# Design review: a minibinder for an Acrocarpospora DUF305 domain-containing protein

Target sequence: MRWAKILAFAAFLAVGCSGTADAEDPDVRFSLEMITHHRQTLKLADMVKGRSTDTFVTGLATKLRTGERTEIDVMSNWLTMWNMPLPKGATYQMTGSATTADFTALQSRTGPEFDQMWLTTLSKHLTTGVMMAQIVVATGDHAPTGDLARRIVREQRQEIADIGQHLT

Starting binder, 74 residues: RERARRRAARLARRLPPADRRTFLRAVDFYFRRVGDDFAELFVEYLAERLSDKALARLARFYGDLDGGDLDEFF

Co-folded model of the target and the binder:
Amino acid sequence: MRWAKILAFAAFLAVGCSGTADAEDPDVRFSLEMITHHRQTLKLADMVKGRSTDTFVTGLATKLRTGERTEIDVMSNWLTMWNMPLPKGATYQMTGSATTADFTALQSRTGPEFDQMWLTTLSKHLTTGVMMAQIVVATGDHAPTGDLARRIVREQRQEIADIGQHLT
Amino acid sequence: RERARRRAARLARRLPPADRRTFLRAVDFYFRRVGDDFAELFVEYLAERLSDKALARLARFYGDLDGGDLDEFF
């Protein structure tokens, strides 16, 4: 079981919420997985400088850097309150999120070729994040997590739609 | 899409009988919103990450939504 070390902490008492503080708790799992996902979003956003002059691309990258960093801080505080370690590396990386191969391929591109691949990669990546948010809205007990997840669904579905429109 | 739907049917066996049709209706609604790759990803995530309790709660949450609310959420 790939989560055996995390399951060893399943005896922790719930801390300030309705669920238990372990990685099987939907609220805890969401924060672990979404922080990992957001870090990949920030990595994508950081690649735009020096590679794109498309104002849609540069504007979206700037918005994502600010918003997703704030959300990482919020979720990191929840994990700390729950006595959960912050996620490291790719431990909680989800299938469908941006891959090492995606980053490598983007690194060799600039201009319109970069823009097209970056937007396509980002759209796929955001769709995975929206999926995780939709699931925790339905399964979680921590109200602030539900509020964040609903905001992610609403905002990033719009970003995915805007990307689709831009690519046509 | 057919593969994802077959896997969803197998996943539904983890639910009490009363929740199975509600779960499969919600999953089918989601599949109409997303492409085949994401349909398979969704079911795989539910199967691998959700406990039986969480899966039942997901089924009931979506079962309580009408078609307009499902359309807005998905």

The site is mostly helical. The target's M131, I135, V137 and A138 offer a nonpolar surface, bordered by R29, E33, Q134, D141 and R157. The binder meets it with helices 3 and 4 and its C-terminal end. All structures here are computed, so every effect on binding is a prediction rather than a measurement.

## Helix 3 and its neighbors

Step 1 changes Y to Q at position 30, R to D at 49 and R to E at 57. Binder Y30 grazes the target's M131 and Q134, while R49 and R57 form salt bridges with the target's E33 and D141, respectively. With these mutations, the binder is predicted to hold the target far less firmly, and the starting design remains the current lead. No reliable pose emerges. Acids facing acids plausibly repel, though no mutation is tested alone.

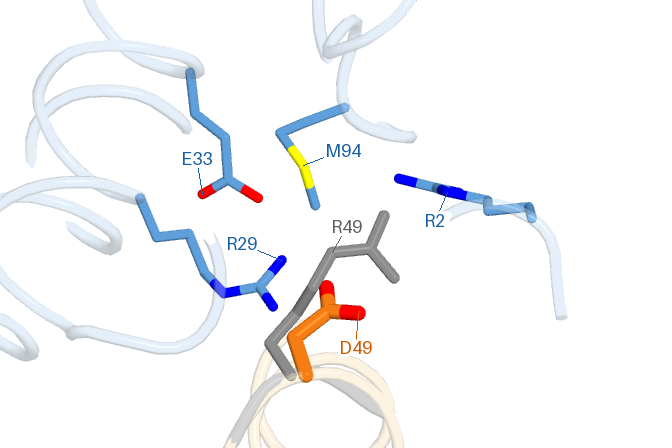
R to D at position 49, overlaid on the earlier pose near target R29, E33 and M94, with the old side chain gray, the new one orange and target residues blue. Dashes in these pictures mark polar contacts in a single prediction; the text counts only contacts that most of the models share.

Step 2 changes Y to W at position 30, L to M at 41 and F to G at 42. Binder Y30 skims the target, L41 touches its T95 and M131, and F42 covers its M131 and I135. Against the current lead, this is predicted to make a poorer binder, and it is dropped. W30 reaches M131, but M41 keeps only T95 and G42 hardly meets the target. Glycine probably leaves a gap and may loosen the helix.

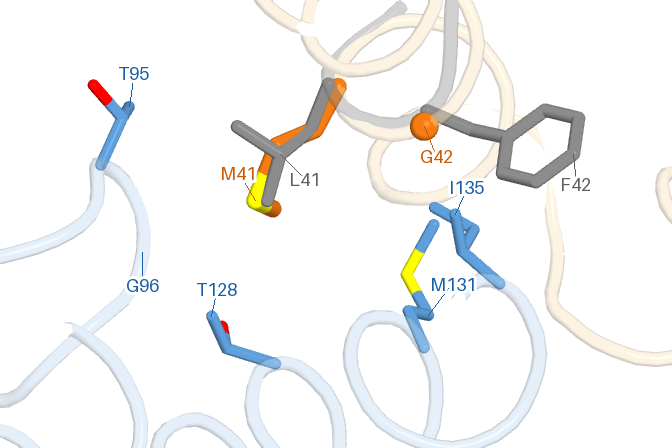
L to M at position 41 and F to G at 42, with target T95, M131 and I135.

Step 3 changes L to N at position 46, where the leucine rests against the target's I135. The prediction is a large regression from the current lead, which stays. The pose shifts, N46 meets M131 instead, and binder F42 also loses I135. A polar amide seems a poor cover for this hydrophobic spot.

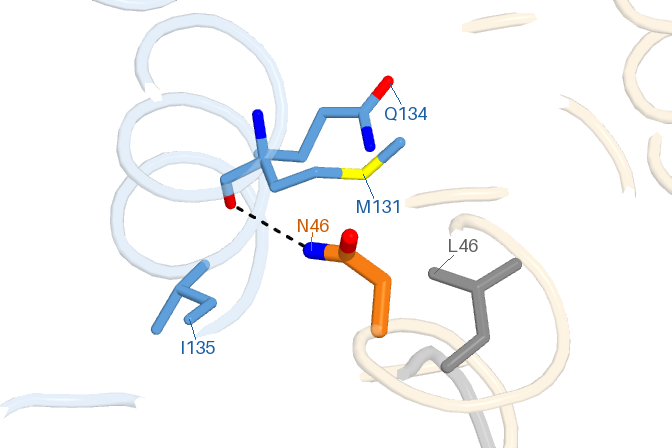
L to N at position 46, with the old binder overlaid on the new pose near target M131, Q134 and I135.

## Helix 4 and the C-terminal end

Step 4 changes L to N at position 58 and F to Y at both 73 and 74. Binder L58 contacts the target's I135, A138 and T139. Both phenylalanines touch its Q134 and make backbone hydrogen bonds to its R157, and F73 also meets V137. The computed verdict is a severely impaired binder, so none is kept. The binder has no dependable placement. Added polarity at nonpolar contacts is a likely cause, but the mutations cannot be separated.

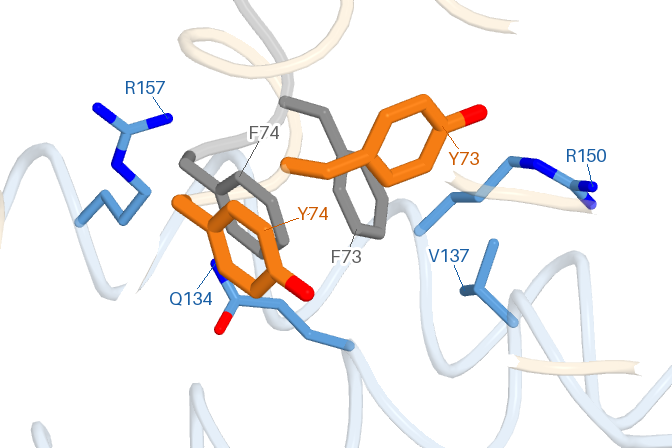
F to Y at positions 73 and 74, with target Q134, V137, R150 and R157.

Step 5 changes A to S at position 54, which lightly brushes the target's P26 and T139. The variant is expected to perform much like the current lead and is not adopted. S54 sits against T139, suggesting that this edge accepts either small residue.

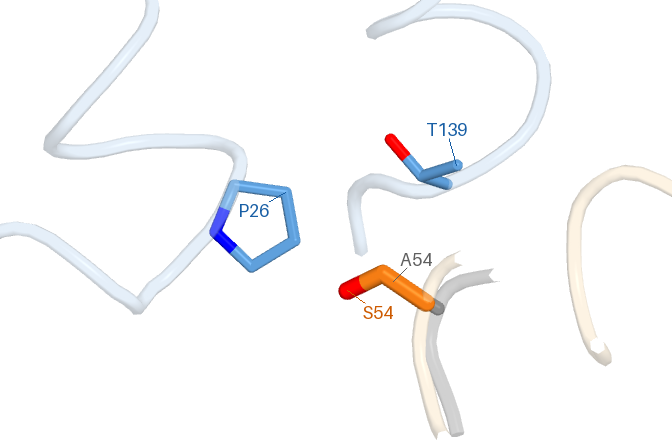
A to S at position 54, with target P26 and T139.

Step 6 changes L to K at positions 46 and 58, and E to R at 72. Both leucines touch the target's I135, and the backbone of binder E72 hydrogen-bonds to its R157. With these mutations, the modeled hold is far weaker, and the current lead stands. No convincing pose is found. The lysines would bring charge onto a hydrophobic patch, and R72 may repel R157.

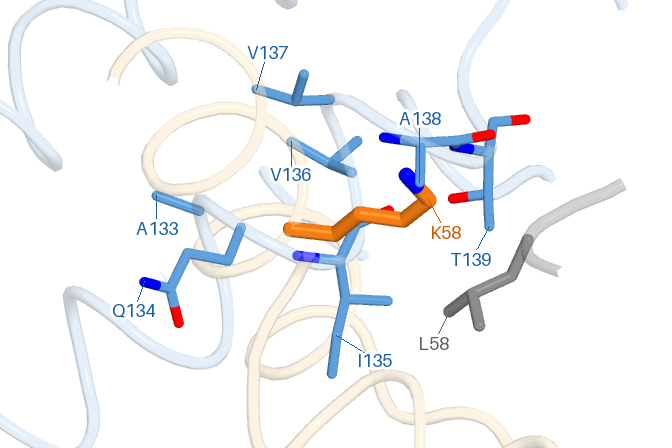
L to K at position 58, overlaid on the earlier pose near target I135, A138 and T139.

Step 7 changes T to S at position 22, F to M at 42 and F to L at 74. Binder T22 has no lasting target contact, F42 covers the target's M131 and I135, and F74 meets its Q134 and R157. Together they are predicted to make a better binder, which becomes the current lead. S22 stays off the interface, M42 keeps M131 and L74 keeps Q134. Binder D71 gains a backbone hydrogen bond to R157 as position 74 loses one, and F73 reaches the target's V153. The tail may settle better, though no single mutation can be credited.

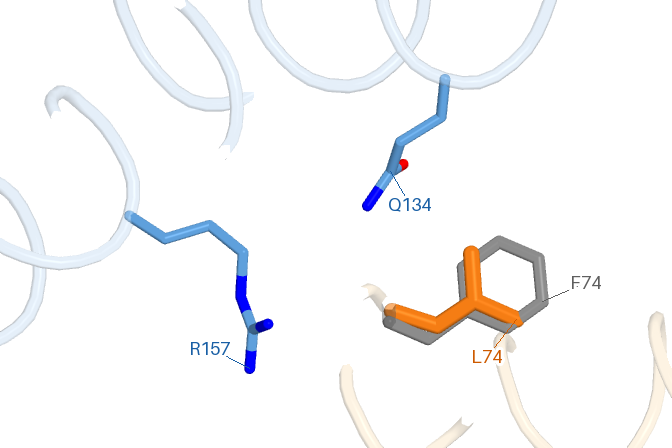
F to L at position 74, with target Q134 and R157.

Step 8 changes G to D at position 67 in helix 5, which makes no persistent target contact. The prediction is an improvement, and the variant becomes the current lead. D67 also stays clear of the target, so contacts do not explain the gain. Replacing a flexible glycine might steady the helix.

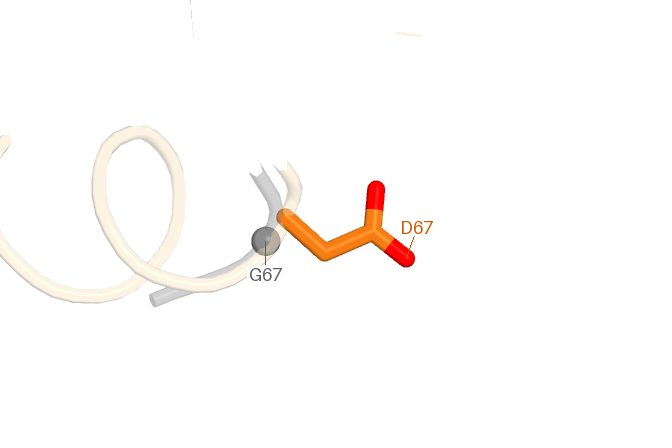
G to D at position 67, with no target residue near enough to draw.

## Positions 38 and 58

Step 9 changes F to T at position 38, L to T at 58 and F to Y at 61. Binder F38 lies against the target's K124, T127 and T128, L58 against its I135, A138 and T139, and F61 against its V137 and A138. The predicted verdict is an impaired binder, and the set is discarded. Y61 preserves its contacts, but T38 keeps only T127 and T58 only A138. Uncovering I135 may be the cost.

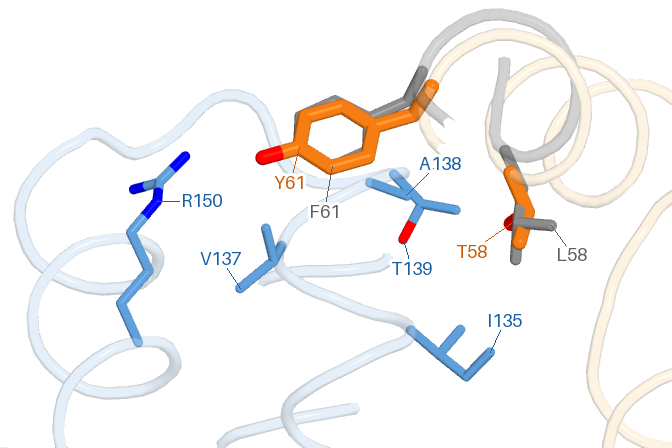
F to Y at position 61 and L to T at 58, with target I135, V137, A138 and T139.

Step 10 changes F to R at position 38, L to V at 58 and L to E at 74. The old residues meet the target around T127, I135 and Q134, respectively. This variant is expected to underperform the current lead by a wide margin and is set aside. Its pose is unresolved. Binder R38 could repel the target's K124, and valine may be too short for position 58.

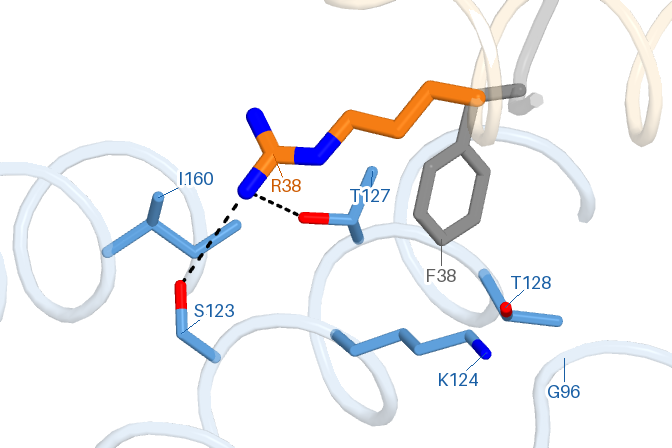
F to R at position 38, with target K124, T127 and T128.

Step 11 changes E to S at position 2, F to A at 38 and L to F at 58. Binder E2 is off the interface, F38 touches the target's K124, T127 and T128, and L58 its I135, A138 and T139. With these mutations, the binder is predicted to hold the target more firmly and becomes the current lead. S2 remains uninvolved, A38 only grazes T127, and F58 covers I135 and A138. The ring at 38 is evidently dispensable in this combination. A larger hydrophobe at 58 may fill the site better, although it is never tested alone.

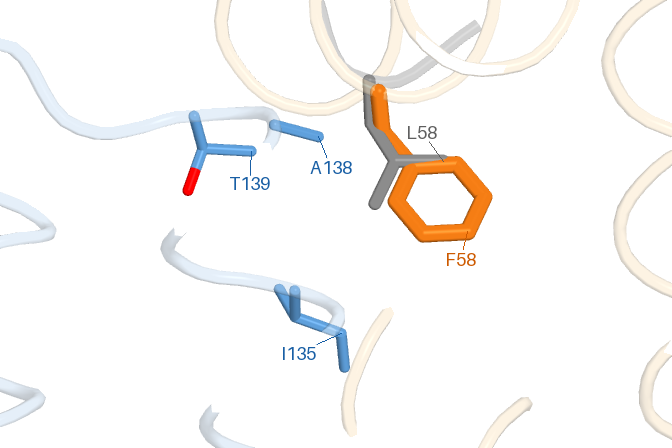
L to F at position 58, with target I135, A138 and T139.

## The rims at target D141 and R157

Step 12 changes R to I at position 57. The arginine lies along the target's T139, hydrogen-bonds to the backbone of T139 and G140, and forms a salt bridge with D141. Against the current lead, this is predicted to make a much poorer binder, and it is dropped. I57 only skims A138 and T139, and binder F73 loses Q134 and V137. Isoleucine offers neither charge nor side-chain hydrogen bonds, which likely explains the loss.

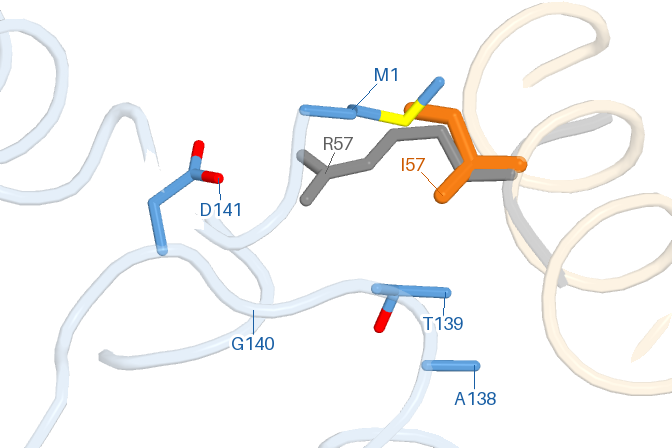
R to I at position 57, with target A138, T139, G140 and D141.

Step 13 changes M to A at position 42, Y to K at 62 and F to T at 73. Binder M42 touches the target's M131, while Y62 touches its A138 and hydrogen-bonds to the Q134 backbone. F73 spans the target's Q134, V137, R150 and V153. The prediction is a large regression, so the current lead stays. The pose moves, A42 scarcely reaches M131, and K62 and T73 disengage. Losing so much nonpolar surface together probably unseats the binder.

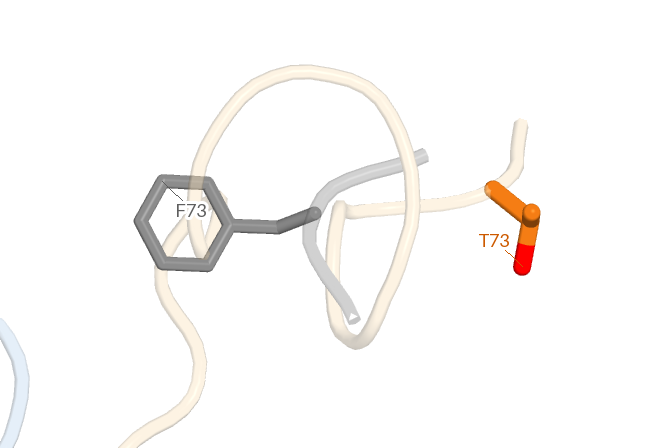
F to T at position 73, with the old binder overlaid on the new pose and no target residue near enough to draw.

Step 14 changes L to Y at position 74, where the leucine touches the target's Q134. The computed verdict is an impaired binder, and the leucine is retained. Y74 keeps Q134 and adds a backbone hydrogen bond to R157, but binder R33 leaves R157 and L41 leaves M131. The bulkier residue may disturb the wider fit, though these mixed changes give no clear explanation.

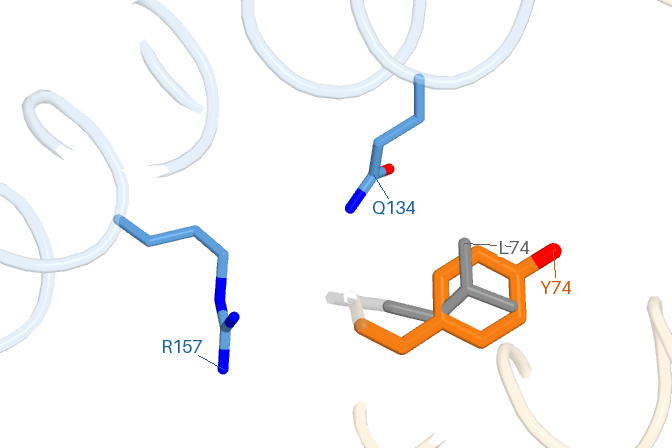
L to Y at position 74, with target Q134 and R157.

Step 15 changes V to Q at position 34, L to V at 46 and R to K at 57. Binder V34 grazes the target's T127, L46 touches its I135, and R57 engages its T139, G140 and D141. The variant is expected to underperform the current lead and is not kept. Q34 makes no stable contact, and V46 still meets I135. K57 preserves the salt bridge and the T139 hydrogen bond but loses G140. Lysine may be an incomplete substitute for arginine, though the other mutations could contribute.

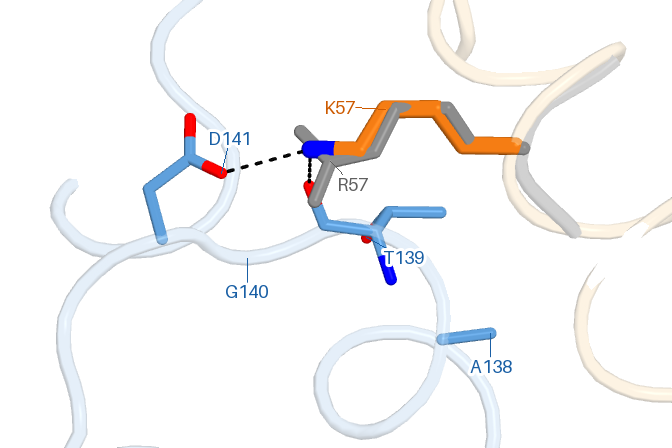
R to K at position 57, with target T139, G140 and D141.

## What the target wants

The best design combines the mutations of steps 7, 8 and 11. It is predicted to bind far better than the start, with a confidently modeled interface.

Final binder: RSRARRRAARLARRLPPADRRSFLRAVDFYFRRVGDDAAELMVEYLAERLSDKALARFARFYGDLDDGDLDEFL

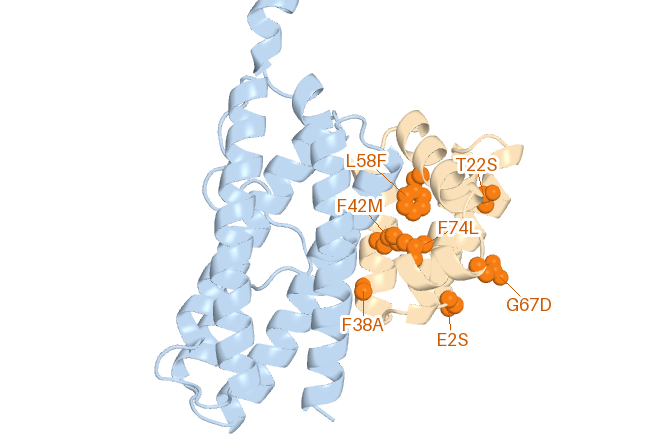
The final complex, with the target pale blue, the binder pale orange and side chains that differ from the start as orange spheres.

The predictions favor hydrophobic cover for the target's M131, I135, V137 and A138, supplied by binder L41, M42, L46, F58 and F61, with Y45 and Y62 adding hydrogen bonds. At the rim, they favor binder R57 facing the target's T139, G140 and D141. The R49 salt bridge to target E33 also persists, though its value is never isolated.

In the binder's tail, the models favor F73 against the target's V137 and V153, leucine over tyrosine at 74, and backbone hydrogen bonds from 71–73 to target R157. Away from the interface, aspartate is preferred to glycine at 67. Small residues appear acceptable at binder positions 38 and 54.

The changes to avoid, on these predictions, are polar or charged residues at binder positions 46 and 58, very small ones at 42, and loss of the arginine at 57. The warnings for L46 and R57 are firmest, because each rests partly on a single mutation.